# Antibody Fv variants against a putative sheath terminator protein

The site on this putative sheath terminator protein posed a mixed chemical problem: its helices and loops placed arginines, which are costly to bury without polar partners, beside hydrophobic side chains. Binding was never measured, and all structures and outcomes below came from computational prediction.

Target: MLKIKPAAGKAIRDPLTMKLLASEGEEKPRNSFWIRRLAAGDVVEVGSTENTADDTDAAPKKRSKSK

Starting Fv: VH: EVQLVESGGGLVQPGGSLRLSCAASGFTFSISTMNWVRQAPGKGLEWVGEIEPPALDSTTHYAESVKGRFTISRDDSKNSLYLQMNSLKTEDTAVYYCARSGQGLFDPNGNLINDMPWGQGTTVTVSS VL: DIVMTQTPLSLSVTPGQPASISCKSSQSLLADNGINFLNWVLQKPGQSPQRLIYEASKRDSGVPDRFSGSGSGTDFTLKISRVEAEDVGVYYCMQDLKGLTFGQGTKLEIK

Structure prediction before any mutation:
Amino acid sequence: MLKIKPAAGKAIRDPLTMKLLASEGEEKPRNSFWIRRLAAGDVVEVGSTENTADDTDAAPKKRSKSK
Amino acid sequence: EVQLVESGGGLVQPGGSLRLSCAASGFTFSISTMNWVRQAPGKGLEWVGEIEPPALDSTTHYAESVKGRFTISRDDSKNSLYLQMNSLKTEDTAVYYCARSGQGLFDPNGNLINDMPWGQGTTVTVSS
Amino acid sequence: DIVMTQTPLSLSVTPGQPASISCKSSQSLLADNGINFLNWVLQKPGQSPQRLIYEASKRDSGVPDRFSGSGSGTDFTLKISRVEAEDVGVYYCMQDLKGLTFGQGTKLEIK
């Protein structure tokens, strides 16, 4: 499971329910759909900013890989 | 069974327009990301673009070679994908395929949407 | 843009012998969860493309186990352990992390 939230300024819906993702985050399966949303910068992992304390609601966090 | 059927190909002059359709059946179209892929005669496969499901506002992305000239749309009530091609060039001559992305989603009936079906293609010829 | 480079572009194989195709991407296809967004697609003569391998190494349903994919990040390989006549066609590597991007294709022929 991934715990993810919308990136700053994004409104993202679950395609199965059409409900908006909670701004504080919620758990989603580690499938290709959600992983592509991470890669595109539409969502971010909750707690993915271990190396920077300032990565709040504005900037995506640098990771081992993206894109 | 999953089926994708393209139609609307034909002969058109440079600068002209053409609209392609892809009729989908056998899967939940409304949660699927759909693609157009083309193949020029004797050449390899080239991605044209994609359209995301309505949950992502049906957002589209295009290859640089077609941006500003081609528009992808979808009608989920008809399980249909479209490609509007404007300002056609001879290099747009190709067989055009629609294809569904694998997404790892379970549809409302519990079916896994993770394979990548392709249609049989429709031929577009742009020639003076 | 992600560029996909295949080698070789043409391959002529005696039936029953192995074949190997290499694919390199200009950017890593390895996502944070350890999944590689790399696929292998076959287009047999006169047919539409069909996916054989997804996530670098997983076979689609109905694909014979003589096909195997390997690699991670930017370097990937498709192997056919014993080539059969029905394997002729053009093999493409394809990334599906950001849109779709194909390699140039490798034409496999039987000699």

Numbering ran sequentially along each chain. Binder residues are marked heavy or light, and all others belong to the target. Each trial was built on and compared with the baseline, the best design up to that point.

Trial 1. Leucine in place of heavy Gly104, with aspartate, lysine and isoleucine in place of light Phe37, Glu55 and Leu97, gave a predicted loss in affinity. Previously, the heavy Gly104 backbone had hydrogen-bonded to Asn31, light Phe37 had rested on Ile35 and Arg36, light Glu55 had grazed Ser32, and light Leu97 had met Ala39. The variant could not be placed reliably on the target, and no single edit could be blamed.

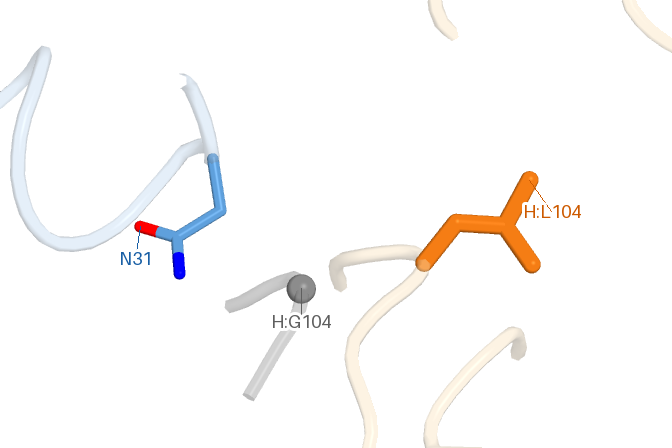
Leucine (new, orange) in place of heavy Gly104 (old, gray), overlaid on the earlier pose beside Asn31 (target, blue). These views use one predicted model apiece and draw its polar contacts as dashes; only those that persist from model to model count as bonds in the text.

Trial 2. With tyrosine in place of heavy Phe106, the Fv ended up a stronger predicted binder, and the edit was kept. Either ring at this CDR-H3 position only brushed Leu16. The pose shifted and heavy Leu105 left Pro15, so the contacts did not explain the benefit of the added hydroxyl.

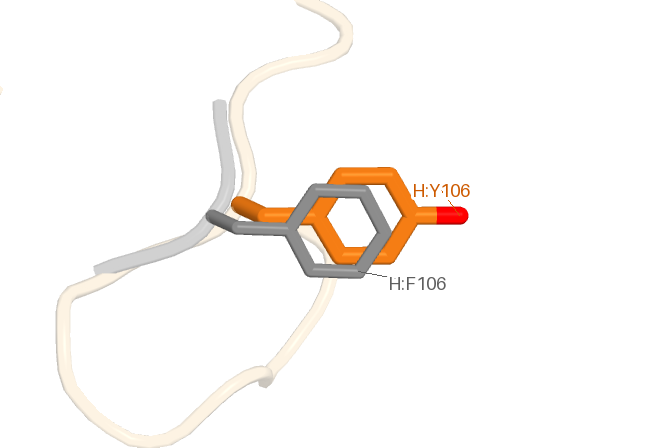
Tyrosine in place of heavy Phe106, with no target residue near enough to draw.

Trial 3. With phenylalanine in place of heavy Leu105, modelled binding was roughly maintained. The leucine, in CDR-H3, lay against Phe33, and the larger ring reached Leu16 as well. The extra hydrophobic contact brought no evident advantage, and leucine stayed.

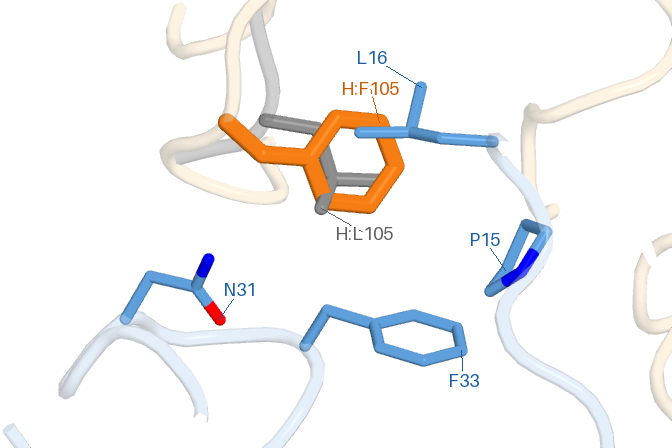
Phenylalanine in place of heavy Leu105, with Pro15, Leu16, Asn31 and Phe33.

Trial 4. In the model, isoleucine in place of light Gly34 appeared to leave the Fv far better at binding, and it joined the baseline. The CDR-L1 glycine had lacked a steady contact, whereas isoleucine leaned on Arg30, whose methylene groups can suit a nonpolar neighbour. Light Asp32 also gained a salt bridge to Arg30, and heavy Leu105 returned to Pro15. These gains may have outweighed the approach of heavy Glu52 to the like-charged Asp42 and the loss of contacts from heavy Gly102 to Arg36, heavy Gln103 to Ser32 and light Asn33 to Ile35.

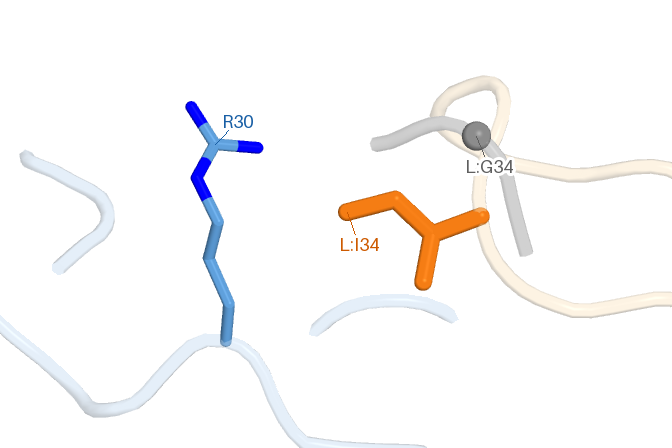
Isoleucine in place of light Gly34, with Arg30.

Trial 5. Histidine in place of heavy Leu56 gave a computed interface far worse than that of the baseline. This CDR-H2 leucine had nestled against Ile12, Phe33 and Arg37, and no dependable pose emerged without it. A polar, flat imidazole was probably a poor fit for that largely nonpolar contact.

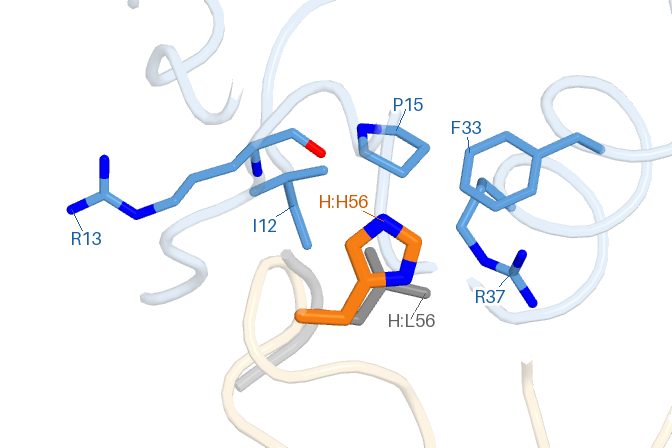
Histidine in place of heavy Leu56, overlaid on the earlier pose, with Ile12, Arg13, Pro15, Phe33 and Arg37.

Trial 6. Given methionine in place of heavy Ala55, the Fv was predicted to bind far less readily. The CDR-H2 alanine had sat against Arg13 and Pro15, sharing a main-chain hydrogen bond with Arg13. Methionine preserved these contacts and added Met18 and Phe33, so the loss may have reflected the strain of accommodating a long side chain.

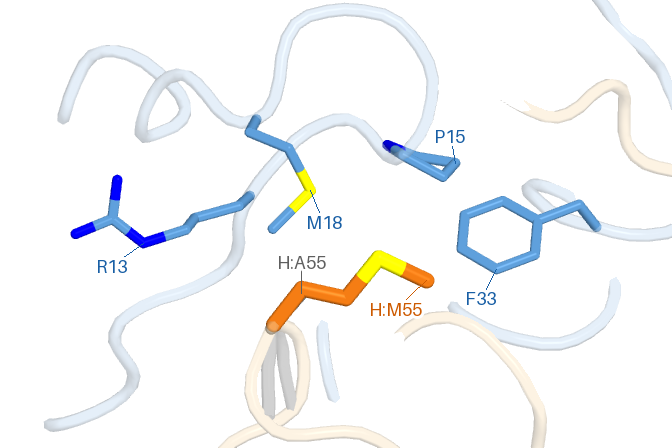
Methionine in place of heavy Ala55, with the old binder overlaid on the new pose, beside Arg13, Pro15, Met18 and Phe33.

Trial 7. Serine in place of heavy Ala55 made no real difference to predicted affinity. Only a hydroxyl larger, it reproduced the main-chain bond to Arg13 and the packing against Arg13 and Pro15. The baseline was unchanged.

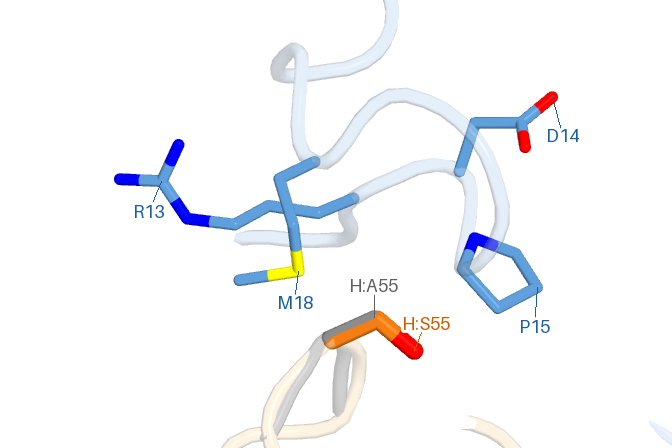
Serine in place of heavy Ala55, with Arg13, Asp14, Pro15 and Met18.

Trial 8. With aspartate and serine in place of heavy Thr33 and Ala55, and proline and glycine in place of light Leu30 and Asp32, the Fv emerged a stronger binder in the model, and all four edits were kept. Heavy position 33 and light position 30 had no steady target contact before or after. The serine stayed against Arg13 and Pro15 without the main-chain bond. Removing light Asp32 gave up its Arg30 salt bridge and Ile35 contact, but also a possible repulsion from Glu45. Elsewhere, heavy Gly102 and Gln103 regained their backbone bonds to Arg36 and Ser32, heavy Glu52 parted from Asp42, heavy Leu56 left Ile12, and light Ile35 moved from Ser32 to Asn31. Relief of like-charge pairs may have helped, although no edit could be credited alone.

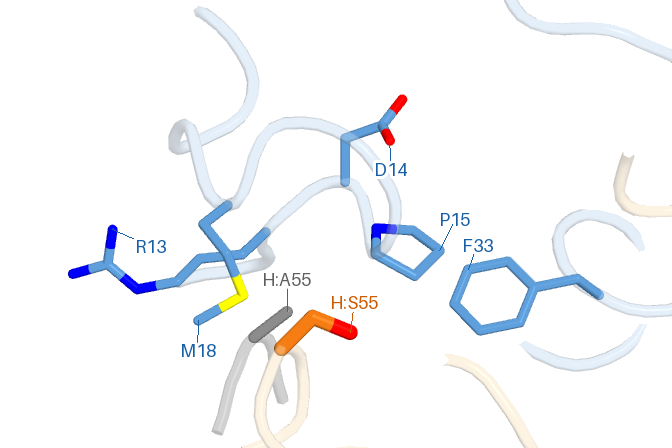
Serine in place of heavy Ala55 in the combined variant, with Arg13, Asp14, Pro15, Met18 and Phe33.

Trial 9. With tyrosine and phenylalanine in place of heavy Ile31 and Leu105, and aspartate and tyrosine in place of light Ile35 and Asp96, expected binding was greatly reduced. Heavy Ile31 had covered Pro15 and Leu16, but its replacement only skimmed Pro15, while heavy Phe105 kept Phe33 and lost Pro15. Light position 35 exchanged Asn31 and target Ile35 for Ser32. Light Tyr96 retained the backbone bond to Arg36 but could not supply the salt bridge. The pose shifted, and heavy Gly102 and Gln103 lost their backbone bonds. Both poorer packing and lost polar pairing plausibly contributed.

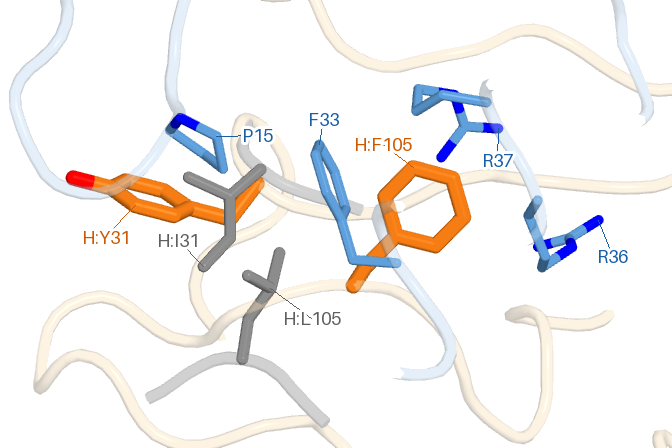
Phenylalanine and tyrosine in place of heavy Leu105 and Ile31, with the old binder overlaid on the new pose, beside Pro15, Phe33, Arg36 and Arg37.

Trial 10. Phenylalanine, serine and methionine in place of heavy Leu105, Asp107 and Pro108, with aspartate in place of light Ser28, appeared to leave the modelled Fv worse at binding. The phenylalanine added Leu16 to its Pro15 and Phe33 contacts, heavy positions 107 and 108 lost their faint touch on Leu16, and light position 28 remained unengaged. The pose moved and heavy Gln103 lost its bond to Ser32, but the effects of the edits could not be separated.

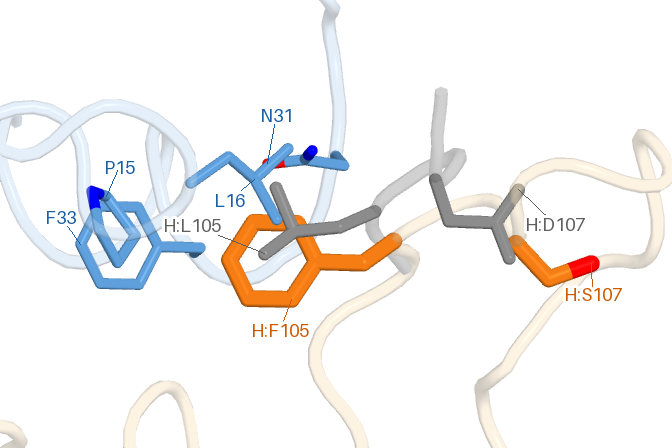
Phenylalanine and serine in place of heavy Leu105 and Asp107, with Pro15, Leu16, Asn31 and Phe33.

Trial 11. Arginine in place of light Lys98 gave a computed interface about equal to that of the baseline and was not kept. The edit conserved the charge in CDR-L3, and neither side chain engaged the target consistently.

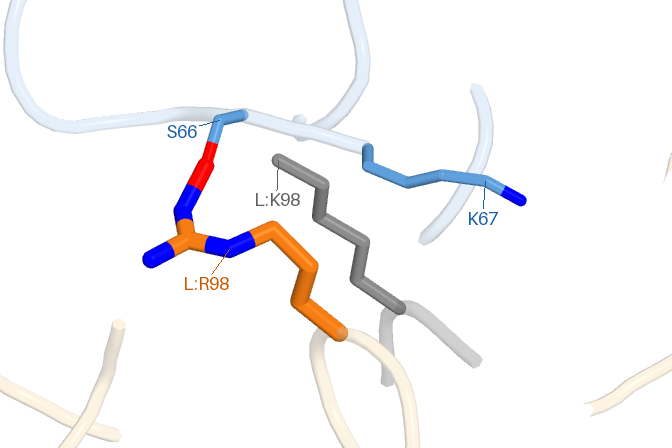
Arginine in place of light Lys98, with target Ser66 and Lys67.

Trial 12. Given phenylalanine in place of heavy Leu105, alone on the current baseline, the Fv was expected to bind far less readily. The ring kept Pro15 and Phe33 and reached Leu16, but heavy Ile31 lost Leu16 and heavy Gly104 lost its bond to Asn31. The same edit had been neutral in trial 3, which suggested that the revised interface had less room for it.

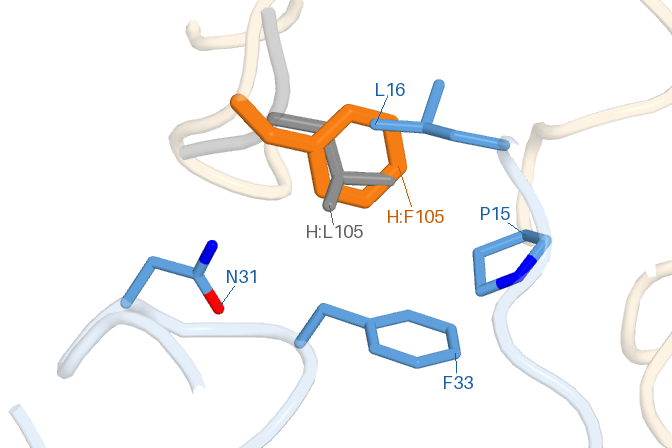
Phenylalanine in place of heavy Leu105, with Pro15, Leu16, Asn31 and Phe33.

Trial 13. Glycine in place of heavy Ser55 brought a large predicted loss in affinity. It restored the main-chain bond to Arg13 but surrendered the packing against Arg13 and Pro15. In the shifted pose, heavy Asp33 formed a salt bridge with Arg37 and heavy Leu56 regained Ile12, while heavy Gln103 lost Ser32 and heavy Leu105 lost Pro15. Together with trials 6 and 7, this implied that the position needed a side chain, but a small one.

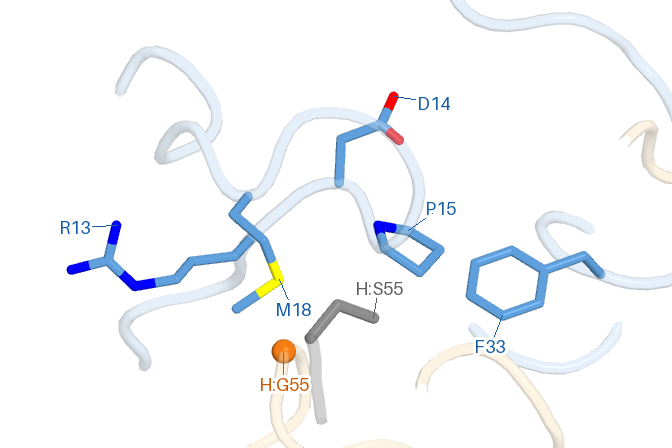
Glycine in place of heavy Ser55, with Arg13, Asp14, Pro15, Met18 and Phe33.

Trial 14. With isoleucine in place of heavy Gly102, the Fv ended up a weaker predicted binder. The backbone hydrogen bond to Arg36 persisted, so the contacts offered no explanation. A branched side chain may have restricted the conformation of CDR-H3.

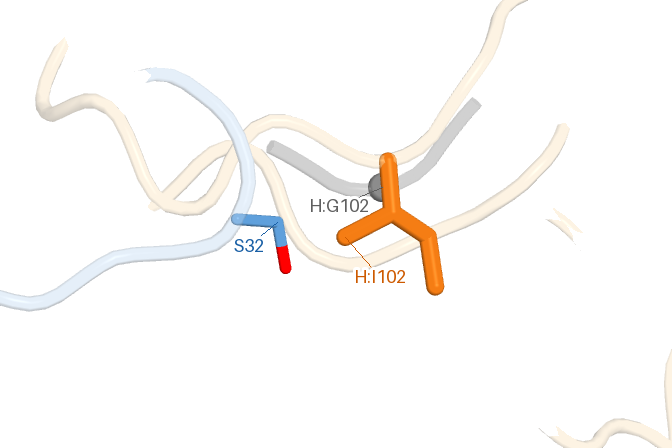
Isoleucine in place of heavy Gly102, with Ser32.

Trial 15. With lysine in place of light Asn33, computed binding was essentially maintained, and the baseline stood. The asparagine had hydrogen-bonded to Arg30, whereas lysine found no lasting partner, suggesting that this bond contributed little.

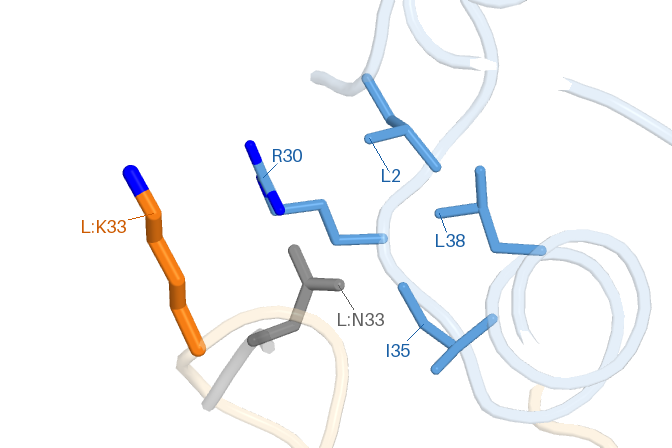
Lysine in place of light Asn33, with target Leu2, Arg30, Ile35 and Leu38.

Trial 16. In the model, glutamine in place of light Leu97 appeared to leave the Fv worse at binding. Both side chains reached from CDR-L3 to the helical Ala39, but a polar amide was probably a poorer partner for its methyl group.

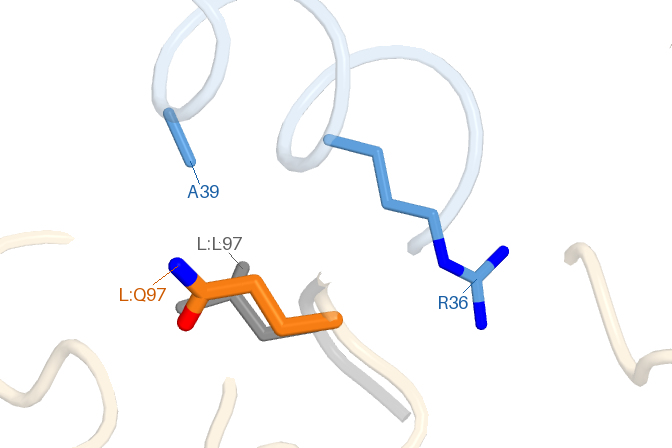
Glutamine in place of light Leu97, with Arg36 and Ala39.

The best design overall was that of trial 8, carrying heavy Asp33, Ser55 and Tyr106 and light Pro30, Gly32 and Ile34. It was predicted to bind far better than the starting Fv, with moderate confidence in its interface.

Final Fv: VH: EVQLVESGGGLVQPGGSLRLSCAASGFTFSISDMNWVRQAPGKGLEWVGEIEPPSLDSTTHYAESVKGRFTISRDDSKNSLYLQMNSLKTEDTAVYYCARSGQGLYDPNGNLINDMPWGQGTTVTVSS VL: DIVMTQTPLSLSVTPGQPASISCKSSQSLPAGNIINFLNWVLQKPGQSPQRLIYEASKRDSGVPDRFSGSGSGTDFTLKISRVEAEDVGVYYCMQDLKGLTFGQGTKLEIK

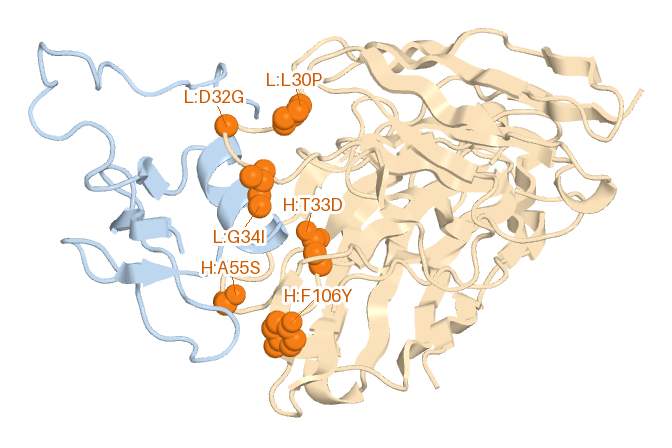
The whole final complex, with the target pale blue, the binder pale orange and side chains that differ from the start as orange spheres.

The predictions favored aliphatic side chains over the target's nonpolar surface: heavy Ile31 on Pro15 and Leu16, heavy Leu56 on Phe33 and Arg37, heavy Leu105 on Pro15 and Phe33, and light Leu97 on Ala39. Light Ile35 and the aromatic light Phe37 covered target Ile35. Carboxylates at heavy Glu52 and light Asp96 paired with Arg37 and Arg36, while the backbone of heavy residues 102 to 104 bonded to Asn31, Ser32, Phe33 and Arg36. The models also preferred alanine or serine at heavy position 55, tyrosine at heavy position 106 and isoleucine at light position 34, although that isoleucine's Arg30 contact was not evident in the final interface. They argued against polar replacements for heavy Leu56 or light Leu97, added bulk at heavy positions 55, 102 and 105, and glycine at heavy position 55.